Recognition of an acidic helical surface by a minibinder

A surface that mixes carboxylates with hydrocarbon poses a double problem: a partner must shield the nonpolar groups from water without stranding the neighbouring charges. The hemerythrin-like domain-containing protein from Betaproteobacteria presents such a surface, mostly on helices, and the partner here is a 66-residue minibinder. Every structure and binding outcome below is computed, and none is measured.

Target sequence: MSNQPSAAAEPGNAPIRSFSHSHDGIVLHLEAMKALPELLRAAEQAREVAEQTRSFFRDVIFEHHQEEERALFEAVLASAAEGEELAQMKAAIDRLTREHRTVEAVCKQLEPDLKKMAKGQPCKLDLVAIDNLIREYSAHARFEEDDFLPKADQILSRNPNHMAALGLSLHVRNVSLSPSCT

Starting binder: SEEEALRRLEELAEEGVSPVDLYKAFKRFKKEYVRREFGGVDEDEARNAILRAYIRFLRFFFRLLR

Folding the sequences together gives this model.
Amino acid sequence: MSNQPSAAAEPGNAPIRSFSHSHDGIVLHLEAMKALPELLRAAEQAREVAEQTRSFFRDVIFEHHQEEERALFEAVLASAAEGEELAQMKAAIDRLTREHRTVEAVCKQLEPDLKKMAKGQPCKLDLVAIDNLIREYSAHARFEEDDFLPKADQILSRNPNHMAALGLSLHVRNVSLSPSCT
Amino acid sequence: SEEEALRRLEELAEEGVSPVDLYKAFKRFKKEYVRREFGGVDEDEARNAILRAYIRFLRFFFRLLR
């Protein structure tokens, strides 16, 4: 309710609010009814955002983490130069993997209440968990964009056609030269 | 082309497409780009180049979330 306090009937041109409790209660309820269209719109938005958030967890966050861990991280570690570069990338990948698990745990914690909210059912949404998730995922994405991904791109650029260069001498694909791939 | 795909993603974001739909479009555009640029090459032989294309699209996607 964005209206004034319930005790504040319009004090304006009738500076004395009626204290007849039956009339005051009726007027107060009629005024509350004016808020129903806006409240209905907000409830519709809440259901939509909750469902979109569930899809975002499933189709973006979890899928993106899986793709990185399944392919990108392994390729970076295989291509990094031994010594300092490899150690740095191992540490970054360990950090990113821990952050994936932490973010995913919060997503799983929120899922039951988001599901209820998407159905218009009563729920107790943990607003602190939502704020923490937003902050943690934003920092996670920023680290990837500003630090990890540029380094990963540079590392992979040094062997863009490693398998293709070997493939010129091996049109036969019966022996893998990347034993850690399969 | 990669530039064309990224421009199209940016247009979708400006139109207010949901983050989920934007991510689905990103995956579709990445798949099409890889097919055009590396079609006829064994994916194992171009693995790092394919992953670099994935990185470029992913960095673009993260920028849109800011």

The binder approaches with its second and third helices. Each mutant is compared with the reference, the best design up to that point, which is initially the starting binder.

(1) Predicted affinity after E45P/I55M stands far below that of the reference. Before the change, binder E45 rests against target M163, and binder I55 lies among target L72, L149, A152 and D153. The mutant cannot be placed reliably. Proline may disturb the third helix, and flexible methionine may fill the space less well than isoleucine, but their effects cannot be separated.

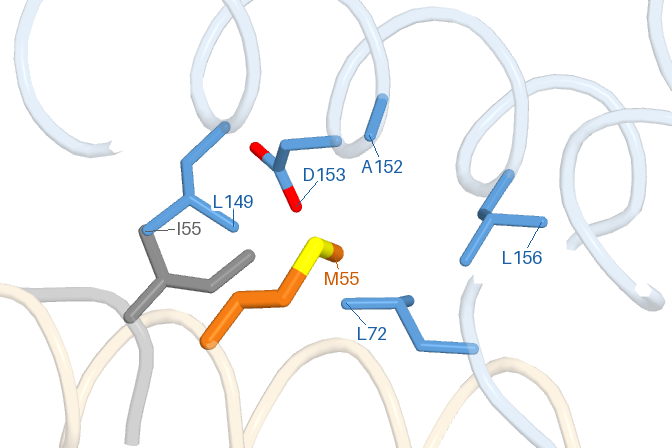
Binder I55M beside target L72, L149, A152 and D153, with the old side chain gray, the new one orange and target residues blue. Dashes in these pictures mark polar contacts in a single prediction; only those that persist from model to model count as bonds in the text.

(2) The consequence of I55L for complex formation is a predicted loss. Binder L55 still meets target L72, A152 and D153, but no longer reaches L149. Since the two side chains are isomers, the position appears to read shape as well as hydrophobicity.

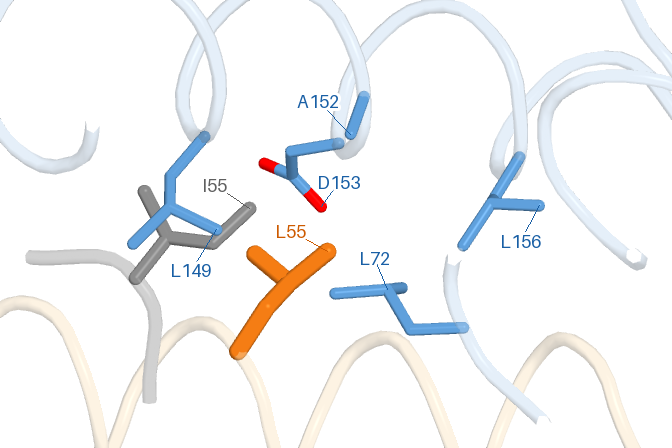
Binder I55L among target L72, L149, A152 and D153.

(3) Set against the reference, A49M is computed to bind worse. Neither side chain at this third-helix position holds a lasting contact with the target, yet the binder shifts. Salt bridges form from binder K24 to target D59 and from binder R63 to target E145, while binder N48 leaves target L156 and binder R52 loses its hydrogen bond to the backbone of target D153. The new ion pairs apparently do not repay these losses, and the contacts leave the shift itself unexplained.

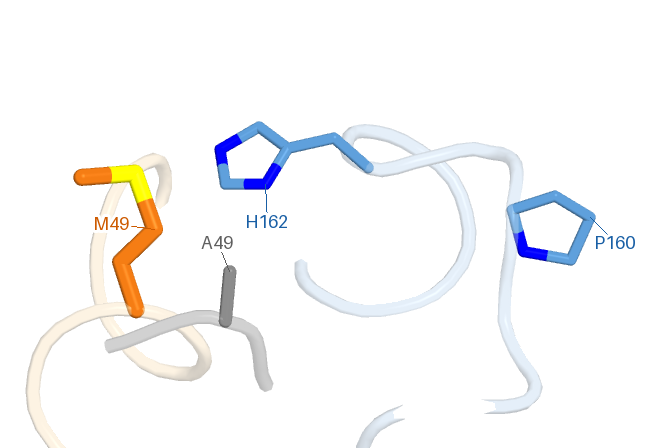
Binder A49M with target P160 and H162.

(4) If E45N/F61L is made, binding is predicted to be much poorer. In the reference, binder E45 meets target M163, and binder F61 only grazes target V60. No dependable complex emerges for the mutant. Asparagine is shorter than glutamate and less favourable in a helix, while leucine removes an aromatic ring; either could matter.

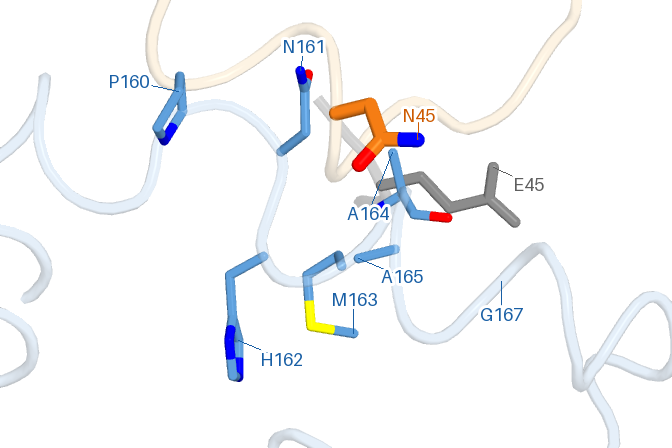
Binder E45N near target N161, H162 and M163, with the mutant superimposed on the reference pose.

(5) For modelled binding, L51Y/L58I is detrimental. Both leucines belong to the third helix, with binder L51 against target L72 and binder L58 against target H64 and L149. The mutant's placement is too uncertain to assign new contacts. A bulky phenol at one position or branching near the backbone at the other could spoil the fit.

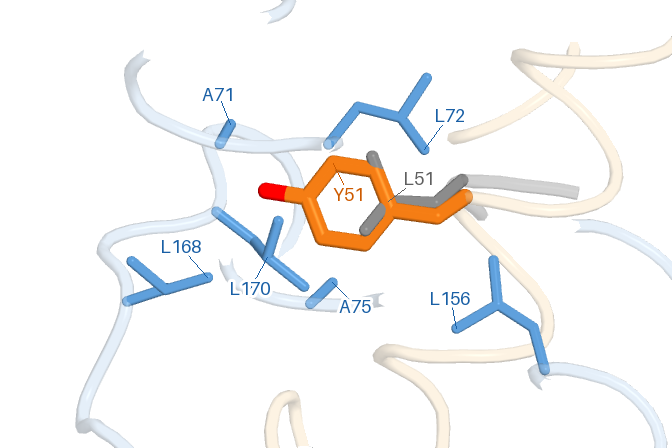
Binder L51Y near target A71, L72 and A75.

(6) L58F is probably a looser binder than the reference, according to the prediction. The ring keeps contact with target H64 but gives up L149. Nearby, binder F62 also loses target L149 and binder R59 loses target P150, while binder K30 replaces K27 as the partner of target E67. A larger, flatter side chain seems to unsettle its neighbours' packing.

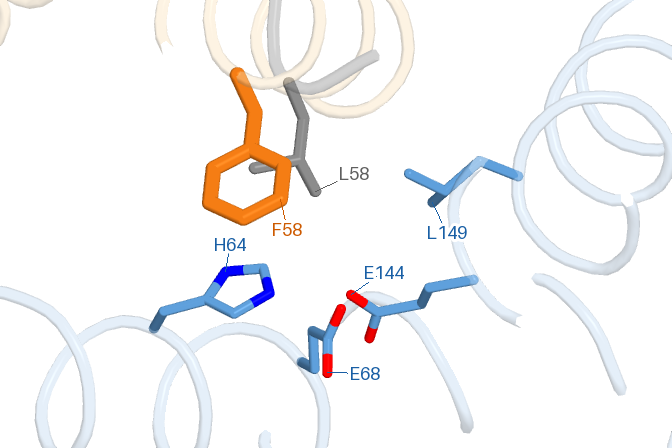
Binder L58F with target H64, E68, E144 and L149.

(7) Affinity after Y54K/L58R is expected to fall below that of the reference. Binder Y54 only brushes target H64, E67, E68 and L72, whereas K54 pairs with E67. Binder R58 retains leucine's contacts, hydrogen-bonds to target H64 and forms salt bridges with target E68 and E144. However, the binder moves: its P19 leaves target F56, its F62 leaves target E144, and its K30 again takes target E67 from K27. Charge complementarity is apparently not enough when the surrounding fit changes.

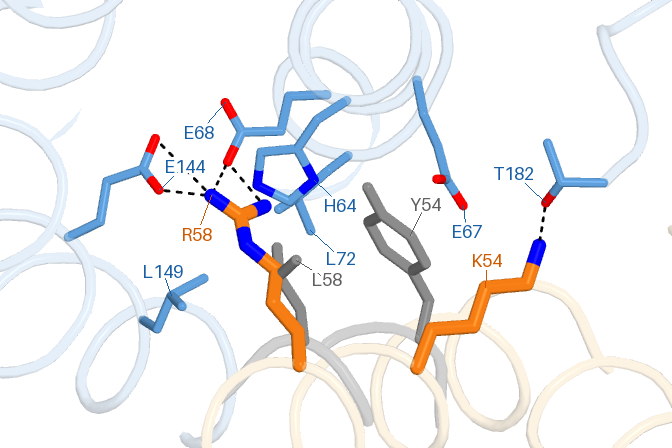
Binder Y54K/L58R with target H64, E67, E68 and E144.

(8) V20T/F62R brings a predicted gain in complex formation. In the second helix, binder V20 lies against target S55 and F56, whereas the similarly sized but polar T20 meets V60. In the third, binder F62 covers target H64, A141, E144, E145 and L149, whereas R62 hydrogen-bonds to H64 and pairs with E144. Arginine plausibly suits this acidic patch better than a phenyl ring, although neither substitution is tested alone. Elsewhere, binder N48 gains target N161, and binder R66 no longer lies near the like charge of target R142. The gain comes despite binder L58 losing target L149 and binder R59 losing target P150, so those losses alone need not explain mutant 6. Both substitutions are carried into the new reference.

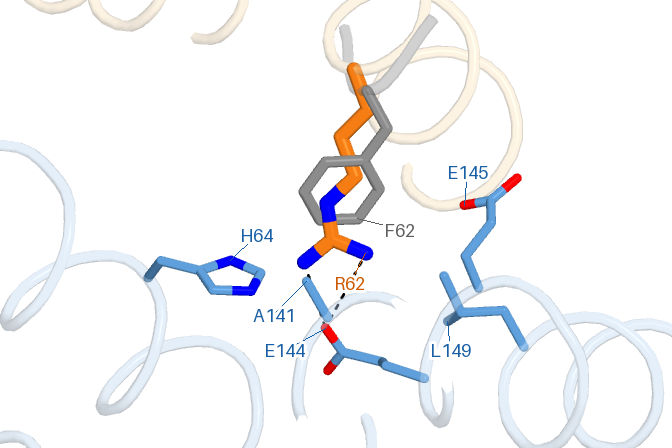
Binder F62R with target H64, E144 and E145, with the old binder superimposed on the new pose.

(9) Compared with this reference, D44R is computed to be about equivalent. Binder D44, in the third helix, has no persistent partner, and R44 makes a backbone hydrogen bond with target N161. The reversed charge finds no salt bridge, which may explain the lack of benefit. Aspartate is retained.

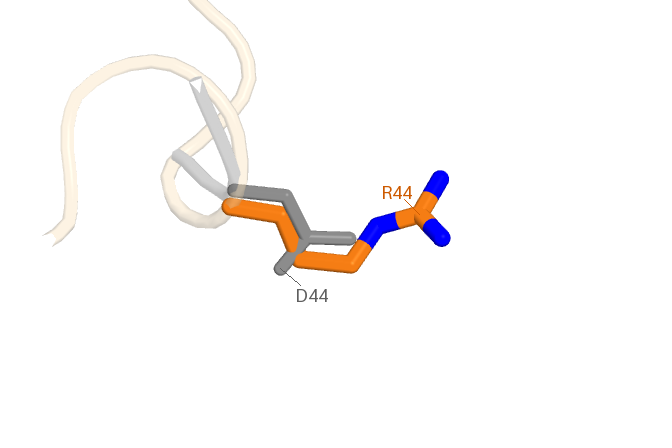
Binder D44R, with no target residue close enough to be drawn.

(10) With N48H/Y54F, binding is expected to be much poorer. In the reference, binder N48 hydrogen-bonds to target S79 and touches L156 and N161, while binder Y54 now hydrogen-bonds to target H64 and lies against E67. The mutant has no trustworthy pose. Phenylalanine lacks the hydroxyl, and histidine differs from asparagine in size and bonding geometry, so either polar contact may be at stake.

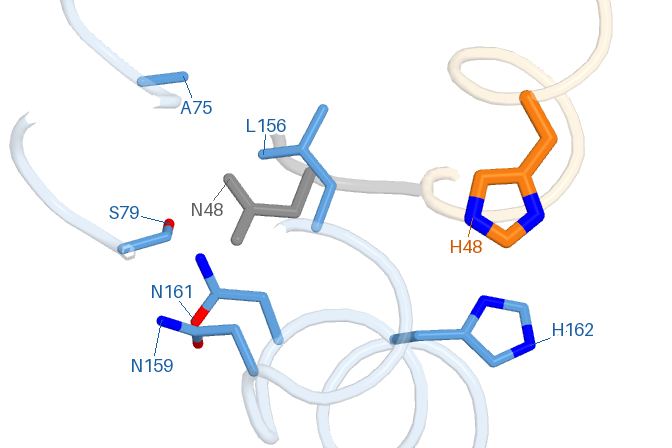
Binder N48H near target S79, L156, N159 and N161, with the mutant superimposed on the reference pose.

(11) G40L/I55L is strongly detrimental to predicted binding. Binder G40 sits in a loop with no regular target contact, while I55 still lies among target L72, L149, A152 and D153. The mutant's position on the target is unresolved. I55L is already unfavourable alone in the starting binder, and replacing glycine may add strain by restricting the loop.

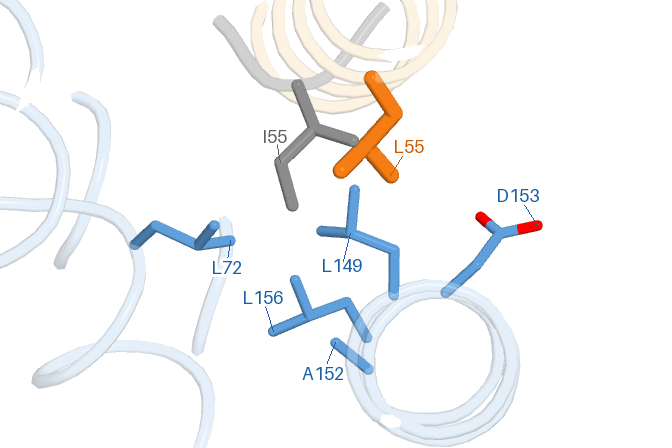
Binder I55L beside target L72, L149, A152 and D153.

(12) F61Y is probably tighter than the reference, by the same computation. Binder F61 has no sustained target contact in this background, and Y61 only skims target F56 and V60, while binder N48 loses target N161. The added hydroxyl might suit a partly exposed edge of the interface, but the contacts do not account for the gain. Y61 joins T20 and R62 in the reference.

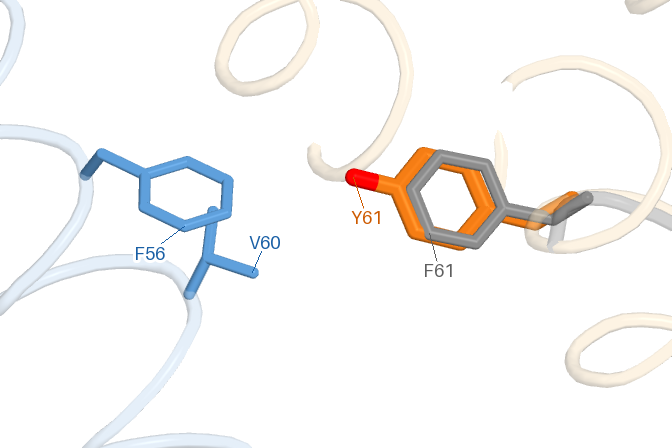
Binder F61Y with target F56 and V60.

(13) Modelled affinity after E45D/A49P stands far below that of the reference. Binder E45 now rests on target L166, and binder A49 remains without a steady partner. No credible docking is obtained for the mutant. Aspartate shortens the side chain and proline removes a backbone hydrogen-bond donor, so damage to the third helix is a reasonable inference.

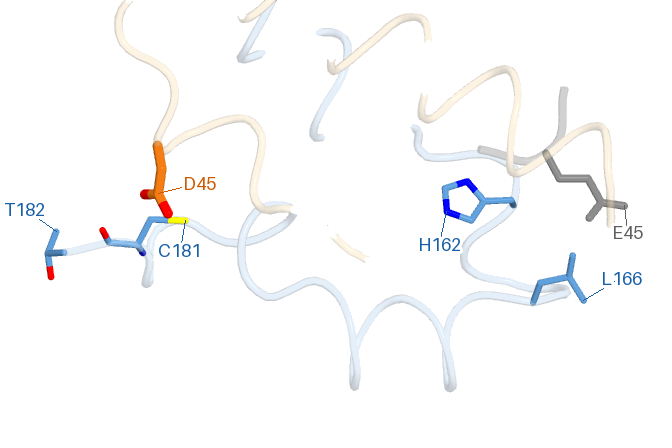
Binder E45D near target H162 and L166, with the mutant superimposed on the reference pose.

(14) In the Y61 background, D44R results in a predicted loss. Binder D44 lightly touches target N161, whereas R44 has no lasting contact, lacking the hydrogen bond of mutant 9. So small a difference hardly explains the outcome, but arginine helps in neither background.

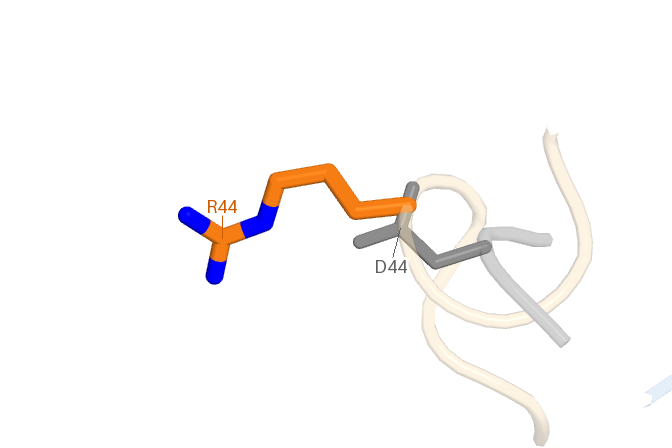
Binder D44R, shown without target residues because none is near enough.

(15) Relative to the reference, F57L/R62Y is computed to be far worse. Binder position 57 makes no steady target contact with either side chain. Binder Y62 keeps the hydrogen bond to target H64 and lies against A141, E144 and L149, but cannot form arginine's salt bridge with E144. As the pose shifts, binder R56 pairs with target D153 and binder L58 regains target L149, while binder P19 and K24 lose target F56 and D59, respectively. The result fits a preference for a cation at 62, although F57L may also alter the binder's own packing.

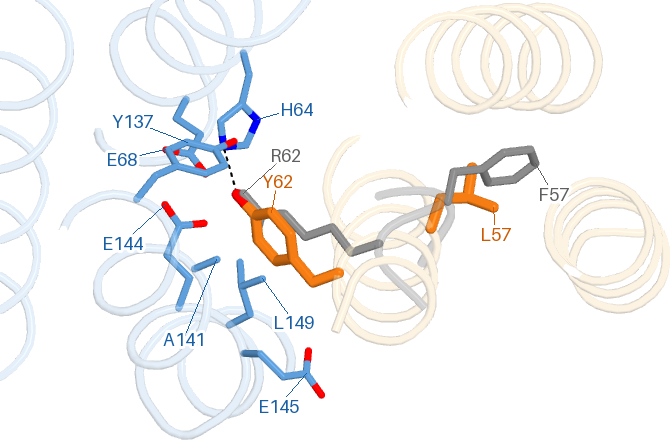
Binder F57L/R62Y with target H64, A141, E144 and L149.

The best design overall is mutant 12, which carries V20T/F61Y/F62R. It is predicted to bind far better than the starting binder, with a confidently modelled interface.

Final binder: SEEEALRRLEELAEEGVSPTDLYKAFKRFKKEYVRREFGGVDEDEARNAILRAYIRFLRFYRRLLR

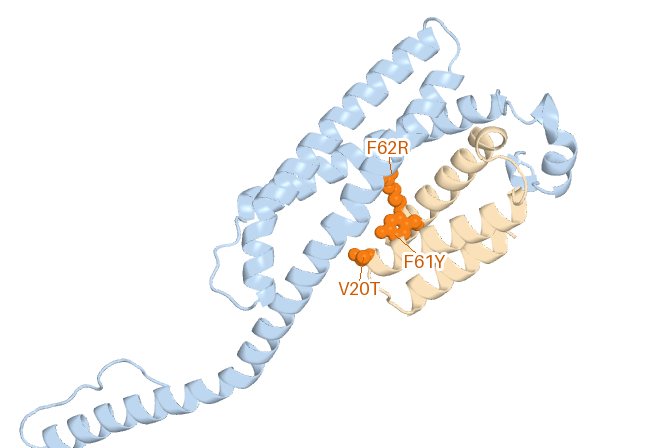
The final complex, with the target pale blue, the binder pale orange and the side chains that differ from the start as orange spheres.

The predictions favour a closely fitted aliphatic centre on the binder's third helix: L51 against target A71 and L72, I55 against target L72, L149, A152 and D153, and L58 against target H64. Around it they favour cations that meet carboxylates, with binder K24 paired to target D59, K27 to E63 and E67, R52 to D153, R59 to E145 and R62 to E144. Hydrogen bonds from binder N48 to target S79 and from binder Y54 to target H64 complete the polar rim. Binder P19, T20 and Y23 cover the patch formed by target F56 and V60, with tyrosine preferred over phenylalanine at nearby binder position 61.

The predictions disfavour leucine at binder position 55, phenylalanine at 58 and methionine at 49, and offer no support for arginine at 44. Paired substitutions also caution against proline in the third helix, replacing E45 or the loop glycine G40, and adding salt bridges at the price of displacing the binder.